# Variants of a minibinder against chorismate-pyruvate lyase

The target is chorismate-pyruvate lyase from Verrucomicrobiota.

Target sequence: MNEAPRQDEDILAPLIFFYGIGSARPRVTFVQPQELADQERFLLVHDKDMTPHLREYHASEIDLDVAARARIGNYLVRASVLHRRNDGMPVEFGAIGIHLDILPEEAQQLVLEGLVPFGAILERYQVPHSSHPRGYFRISVDQRLADLLGATSGQILFGRCNELRHGSGRVLADVVEVLPRMH

Starting binder sequence: SNEELDKLGEKLQELADKGASLSEIVDAFLELSKGLPISKGYAQLFLPYLRIQAKPDEEIKTTAVYEDAVEIDIINKKTGEIKHHIIEISD

Computed backbone of the complex, before any changes:
């Protein structure tokens, strides 16, 4: 049943943007944290930035590959894959809507270049922020996500919706993250 | 096209920078988007954009999402006035 989400659909908006007009999109089912397996719960259920968390877990620098982007005014949406520098393995699909005007100008320029993961930019420019997870989900991936994550179409993966808030209390970003299968 | 959508977004930002109300921004979006194919994803990008532009006395509620439309209410918290908008989505 995919007519409309029962939760605030703003929290999935960056993922829905990635799929665009009229395309069937992967079915998303929200779950409680306790329904996640230990590894996925460790990686998804926390209030830290994802990129440093993934860097520590995978013991590798994390690089960004932007798959799609669009902008309306000061709001940038993009879909990206994070991968391990040491072997290129994908470690996260991220769809993010960024409120550019809250960032320092230099940080905005780096975000627009699309070469550095967003969490690393926030760290580099010491942008005050906090994570506020909005939900956790399982997703039956389609071929498009499967290709990005090294998965099989129809495979069940897990993700989260997270709201990043600036230290001022303003919303900095809307984030949807999907993890590949852990080995 | 992406160029036409980028120009639309620039015009909306100009209105927002001049202090337009959320309802004025929605009205402009609906007028400027006539004849443009507006994807469900792009329409859903517009909703977070409105949240950024909201003044302290303005509130947005998404009241319904359909296959081909999104309904929102814009509430003036000071007066209690509610304006209803429907944003239609083309394929």
């Amino acid at each position: 049943m995919n007519e409309a989400p029962r939760q605030d659909e703003d929290i999935l908006a960056p993922l829905i943007f990635f799929y665009g007009i009229g395309s069937a999109r992967p079915r998303v089912t929200f779950v409680q944290p306790q329904e996640l397996a230990d590894q996925e719960r460790f990686l998804l259920v926390h209030d830290k930035d994802m990129t440093p968390h993934l860097r520590e877990y995978h013991a590798s620098e994390i690089d960004l590959d932007v798959a799609a982007r669009a902008r309306i005014g000061n709001y940038l949406v993009r879909a990206s894959v994070l991968h391990r520098r040491n072997d290129g393995m994908p470690v996260e699909f991220g769809a993010i809507g960024i409120h550019l005007d809250i960032l320092p100008e230099e940080a905005q320029q780096l975000v627009l270049e699309g070469l550095v993961p967003f969490g690393a930019i926030l760290e580099r420019y010491q942008v005050p922020h906090s994570s506020h997870p909005r939900g956790y989900f399982r997703i039956s991936v389609d071929q498009r996500l499967a290709d990005l994550l090294g998965a099989t179409s129809g495979q069940i993966l897990f993700g989260r919706c997270n709201e990043l808030r600036h230290g001022s209390g303003r919303v900095l970003a809307d984030v949807v993250e999907v993890l590949p299968r852990m080995h | 096209s992406n160029e036409e959508l980028d120009k639309l977004g620039e015009k909306l930002q100009e209105l927002a920078d001049k202090g337009a109300s959320l309802s004025e921004i929605v009205d402009a979006f609906l007028e400027l988007s006539k004849g443009l194919p507006i994807s469900k994803g792009y329409a859903q990008l517009f909703l977070p954009y409105l949240r950024i532009q909201a003044k302290p006395d303005e509130e947005i509620k998404t009241t319904a999402v359909y296959e081909d439309a999104v309904e929102i209410d814009i509430i003036n918290k000071k007066t209690g006035e509610i304006k209803h908008h429907i944003i239609e989505i083309s394929d």

All structures and outcomes here are computed predictions, and none has been confirmed by experiment.

Round 1. The edit is Ile60 to Val, in the binder's first strand. The starting design cannot be placed reliably on the target, so Ile60 has no assignable partners. The predicted effect is strongly positive, and this variant becomes the template, the design on which further edits are made. Val60 makes no consistent contact with the target, so the contacts do not explain the gain.

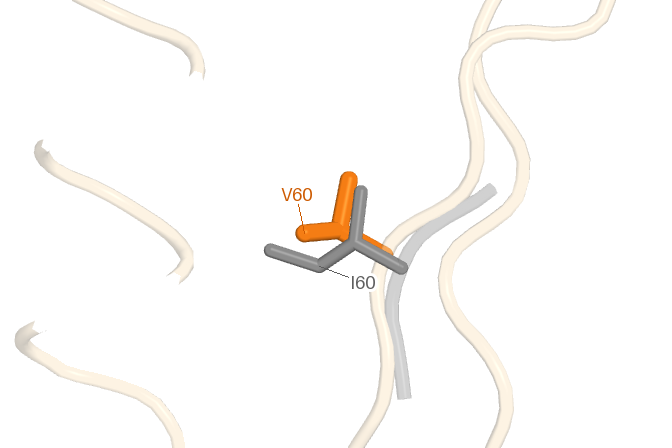
Ile60 to Val, with the old binder laid onto the new pose, the old side chain gray and the new one orange; target residues, blue in close-ups, are too distant to appear here. In every panel, a dashed line is a polar contact in that particular model; only those that persist from model to model count as bonds in the text.

Round 2. Tyr49 to Glu changes a residue of the binder's third helix that rests against target Ile72. The variant comes out far behind in the prediction and is dropped. It no longer has a dependable pose. Trading an aromatic ring for a charged group probably removes cover from the hydrophobic isoleucine and puts a carboxylate where it is costly to bury.

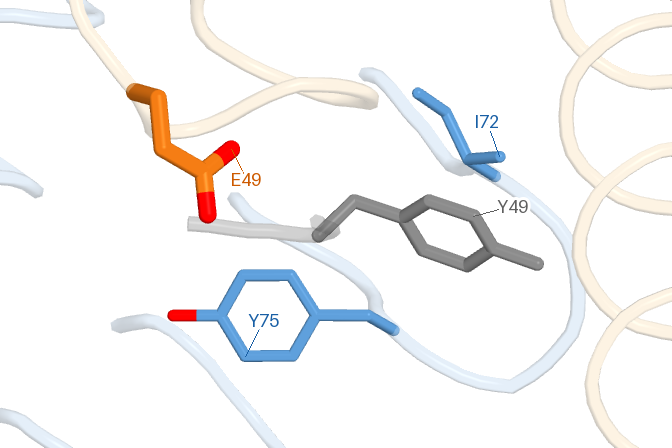
Tyr49 to Glu, with the variant laid onto the template's pose, beside target Ile72 and Tyr75.

Round 3. Lys40 to Arg also falls in the third helix, where the lysine lies against target Gly20 and Ile21 and shares a backbone hydrogen bond with Ile21. The edit is computed to be strongly unfavorable, and the template keeps lysine. Arg40 has no lasting hold on the target, and binder Gln44 loses its packing against target Phe17. This edge of the interface may be easily dislodged in the present template, even when charge is conserved.

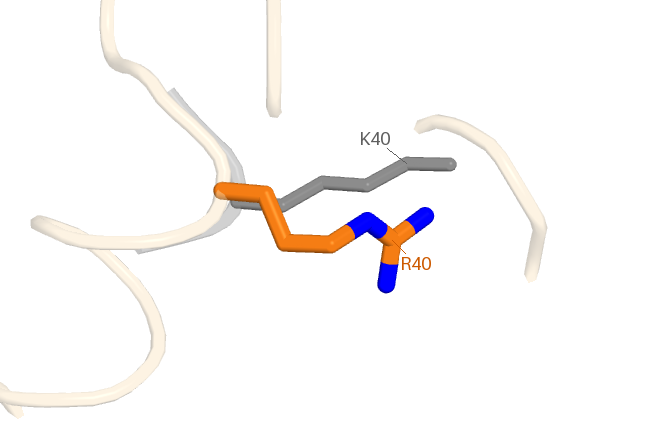
Lys40 to Arg, with the old binder laid onto the new pose and no target residue near enough to draw.

Round 4. Glu10 to Asp shortens a side chain in the binder's first helix that forms a salt bridge with target Arg71. The variant comes out far ahead in the prediction and becomes the template. Binder Asp10 keeps the bridge, while binder Asp6, a helical turn away, now packs against and pairs with the same arginine. The shorter acid may draw the helix into a position where both carboxylates can reach it.

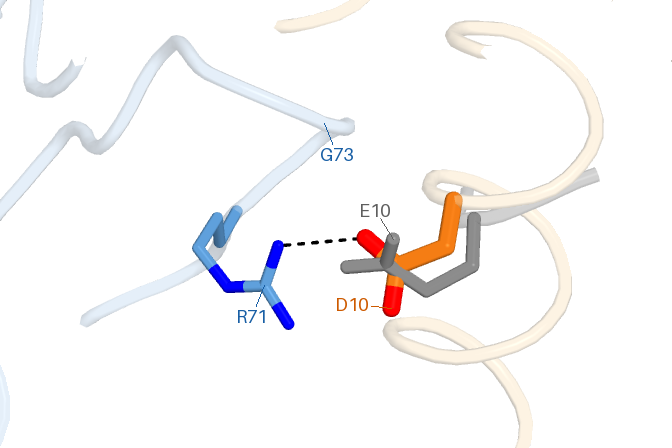
Glu10 to Asp, with target Arg71 and Gly73.

Round 5. Pro48 to Met replaces a third-helix residue that touches target Tyr75. The edit is computed to be favorable and joins the template. Met48 reaches target Ala13 and Pro14 as well as Tyr75. Elsewhere, binder Gly9 gains a backbone hydrogen bond with target Gly73, binder Leu12 meets target Ile72, and binder Gln44 bonds to the backbone of target Ala13. The benefit could come from these contacts or from removing proline, which lacks the amide hydrogen a regular helix uses.

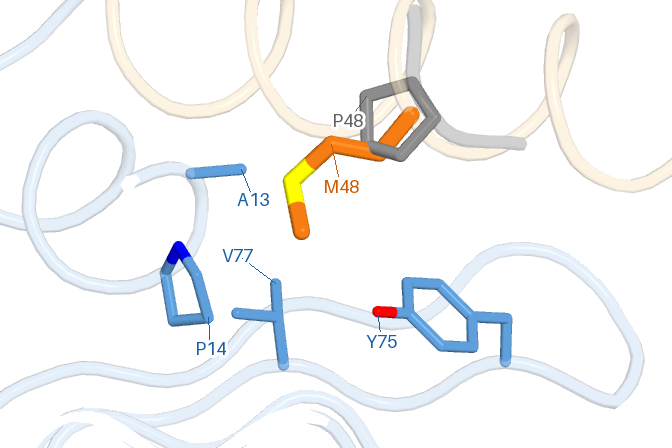
Pro48 to Met, with target Ala13, Pro14, Tyr75 and Val77.

Round 6. Ala43 to Met enlarges a third-helix residue that only grazes target Ile21. The prediction is essentially unchanged, so alanine stays. Met43 does pack against Ile21, but the added burial may merely offset the cost of ordering a flexible side chain.

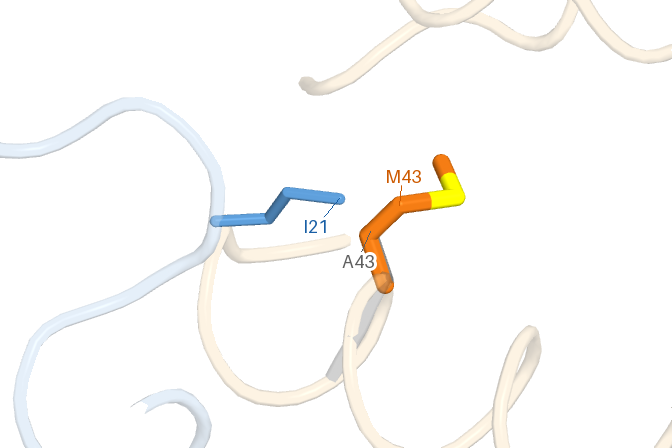
Ala43 to Met, beside target Ile21.

Round 7. Gln44 to Glu puts a charge on a third-helix residue that lies against target Ile16 and Phe17 and bonds to the backbone of target Ala13. The variant comes out level and is not kept. Glu44 preserves the packing but cannot donate the hydrogen bond, and binder Leu12 parts from target Ile72. Packing seems to matter more here than that bond.

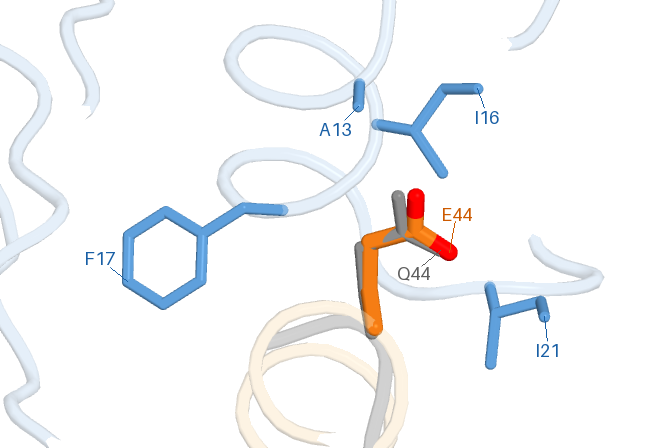
Gln44 to Glu, with target Ala13, Ile16, Phe17 and Ile21.

Round 8. Gly41 to Ala adds a methyl group where the third helix just brushes target Phe17 and Gly20. The predicted effect is neutral, and the template stands. Binder Ala41 and Leu45 now pack against Phe17, and binder Met48 against target Val77. There is apparently room for the methyl, although the extra contacts bring no evident benefit.

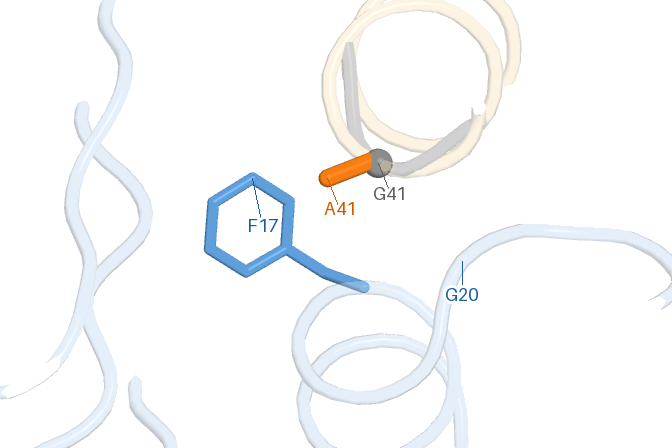
Gly41 to Ala, near target Phe17 and Gly20.

Round 9. Met48 to Val shortens the binder side chain that spans target Ala13, Pro14 and Tyr75. The edit is computed to make little difference, and methionine remains. Val48 touches only Tyr75, and the binder also loses the Leu12 contact and the Gln44 hydrogen bond. Since these prove dispensable, the gain in round 5 probably owes more to removing proline than to methionine's reach.

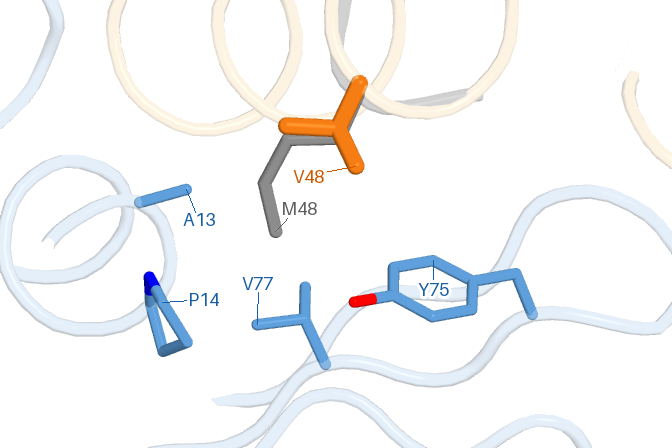
Met48 to Val, with target Ala13, Pro14, Tyr75 and Val77.

Round 10. Met48 to Lys brings a positive charge to the same spot against target Ala13, Pro14 and Tyr75. The variant roughly ties with the template in the prediction and is set aside. Lys48 keeps the Tyr75 contact and forms a salt bridge with target Asp174, while the binder's Leu12 contact and Gln44 hydrogen bond again disappear. That such different side chains serve equally well supports the proline explanation.

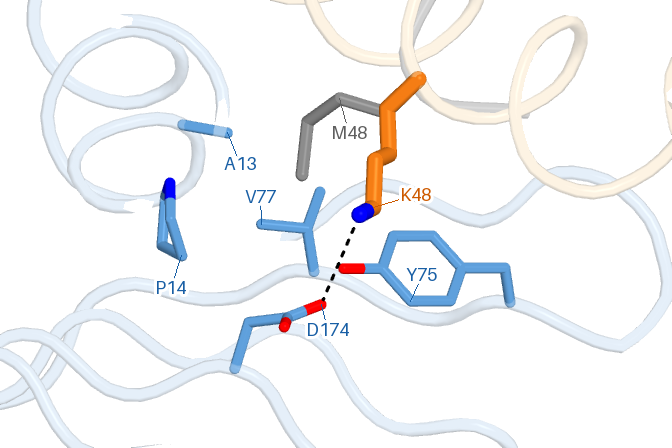
Met48 to Lys, with target Ala13, Pro14, Tyr75, Val77 and Asp174.

Round 11. Leu45 to Val trims a third-helix residue nestled among target Ala70, Arg71, Ile72, Tyr75 and Val77. The prediction hardly moves, and leucine is retained. Val45 contacts target Phe17, Ala70, Ile72 and Val77. Binder Met48 also reaches Val77, while the binder's Leu12 contact and Gln44 hydrogen bond are lost. This hydrophobic patch seems able to repack around a smaller nonpolar residue.

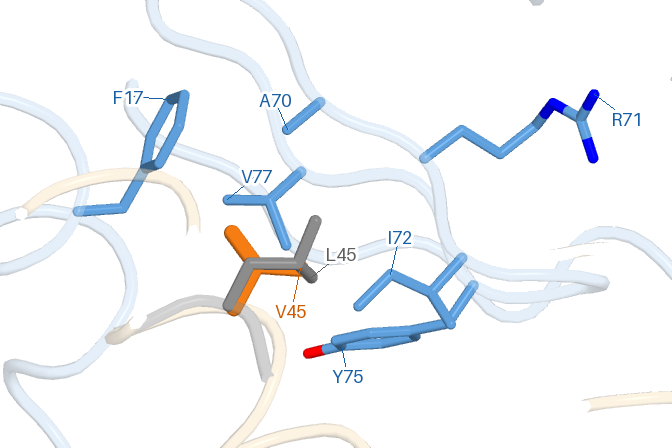
Leu45 to Val, among target Phe17, Ala70, Arg71, Ile72, Tyr75 and Val77.

Round 12. Lys40 to Arg is tried on the current template, where the lysine touches target Gly20 and has its backbone hydrogen bond with target Ile21. This time the predicted effect is neutral, and the edit is not carried forward. Arg40 keeps those interactions, packs against Ile21 and adds a hydrogen bond to its backbone. The contrast with round 3 suggests that the edits adopted since then have steadied the pose: a substitution's effect depends on its background.

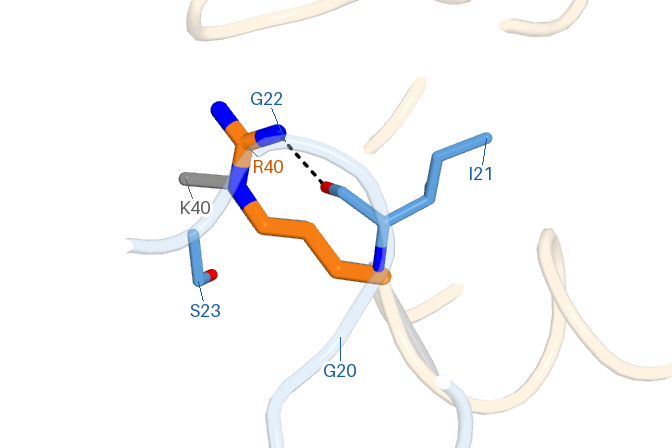
Lys40 to Arg, along target Gly20, Ile21, Gly22 and Ser23.

Round 13. Lys40 to Gln removes the charge from this binder position beside target Gly20 and Ile21. The variant comes out neither ahead nor behind, leaving lysine in place. Gln40 keeps the backbone bond, lies against target Gly20 and Gly22, and hydrogen bonds to the backbone and side chain of target Ser23. Binder Met48 also meets target Val77. In this template, the backbone bond common to lysine, arginine and glutamine may count for more than the side chain.

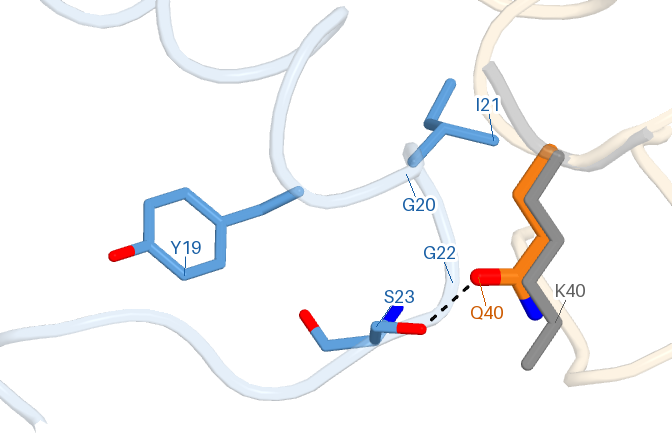
Lys40 to Gln, along target Tyr19 through Ser23.

Round 14. Ile52 to Val takes a carbon from a third-helix residue resting on target Tyr75 and His99. The computed result is about the same, and isoleucine stays. Val52 holds the same partners, while binder Leu45 gains target Phe17 and binder Met48 gains target Val77. A smaller branched side chain appears sufficient.

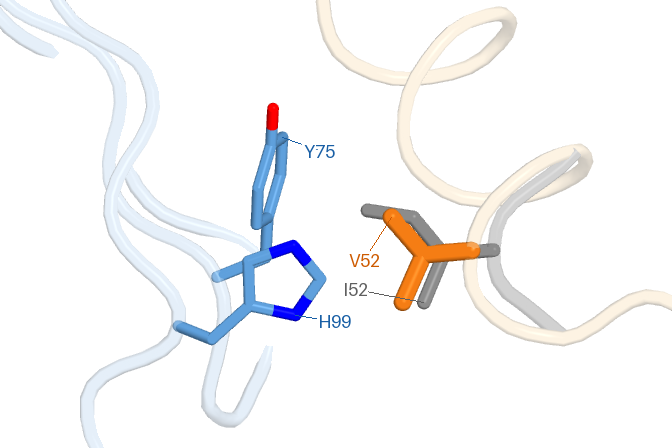
Ile52 to Val, with target Tyr75 and His99.

Round 15. Asp6 to Glu lengthens a first-helix acid that pairs with target Arg69 and Arg71 and packs against the latter. No clear change is predicted, so the template keeps aspartate. Glu6 holds Arg71 but releases Arg69, and the binder's Gly9 hydrogen bond and Leu12 contact vanish. Arg71 is therefore likely the more important partner.

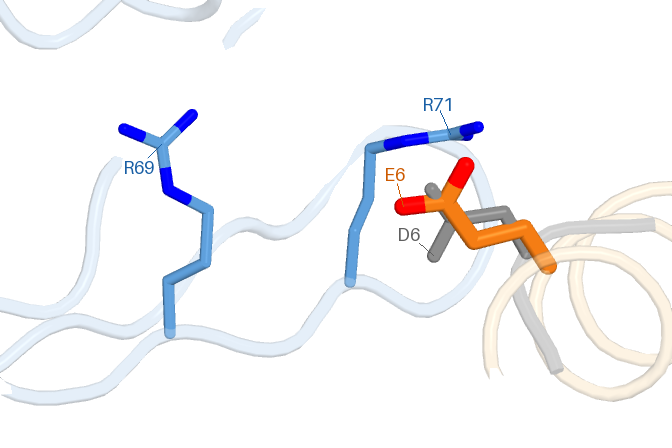
Asp6 to Glu, with target Arg69 and Arg71.

Round 16. Phe46 to Leu replaces a third-helix ring that leans on target Ile72. The edit is computed to be neutral and is not adopted. Leu46 touches the same isoleucine, suggesting that nonpolar bulk is enough here without aromaticity.

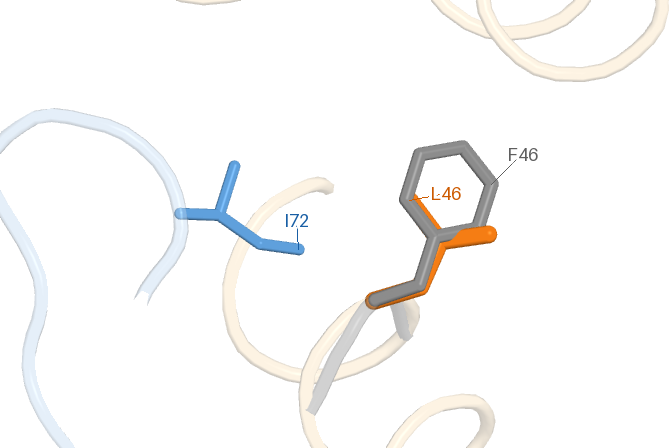
Phe46 to Leu, beside target Ile72.

Round 17. Arg51 to Met alters a third-helix residue that forms a salt bridge with the target's Asp10. The variant comes out even in the prediction, and arginine is retained. Met51 only skims that aspartate. The bridge may be worth little because water competes well for both charges.

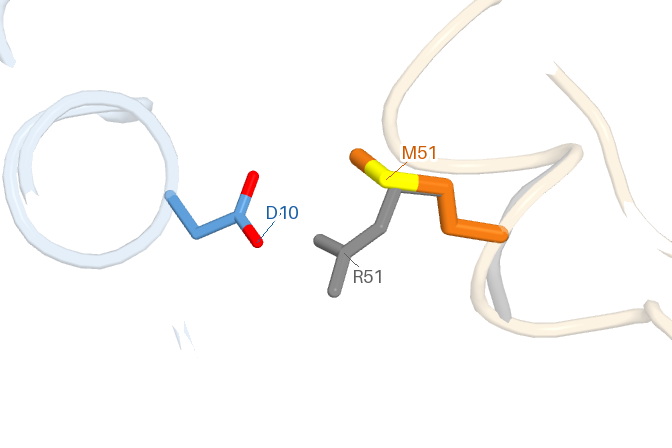
Arg51 to Met, near target Asp10.

The best design overall is the template from round 5, carrying Ile60 to Val, Glu10 to Asp and Pro48 to Met. It comes out far ahead of the start, and its interface is predicted with confidence.

Final binder sequence: SNEELDKLGDKLQELADKGASLSEIVDAFLELSKGLPISKGYAQLFLMYLRIQAKPDEEVKTTAVYEDAVEIDIINKKTGEIKHHIIEISD

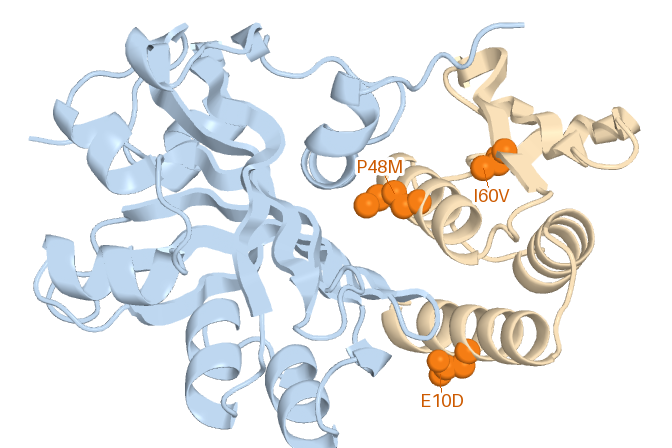
The whole final complex, with the target pale blue, the binder pale orange and the side chains that differ from the start as orange spheres.

The predictions favor a binder that covers the target's hydrophobic surface around Ile72, Tyr75 and Val77 with a helix. Binder Tyr42, Leu45, Phe46 and Tyr49 gather around Ile72, and binder Ile52 covers target Tyr75 and His99. Smaller nonpolar residues are tolerated individually at binder positions 45, 46 and 52, and position 48 accepts methionine, valine or lysine. They also favor acids facing target Arg71, with aspartate at binder position 10 and either acid at position 6.

Toward the target's Ile21 loop, the modelled interface uses packing of binder Gln44 against target Ile16 and Phe17, a backbone hydrogen bond from binder position 40, and contacts with Ile21 from binder Val65 and Val70, which remain untested. Valine is preferred to isoleucine at binder position 60, for reasons the contacts do not reveal. The binder choices to avoid, as predicted, are glutamate at 49 or 10 and proline at 48, with caution over arginine at 40, which is harmful in one background and neutral in another.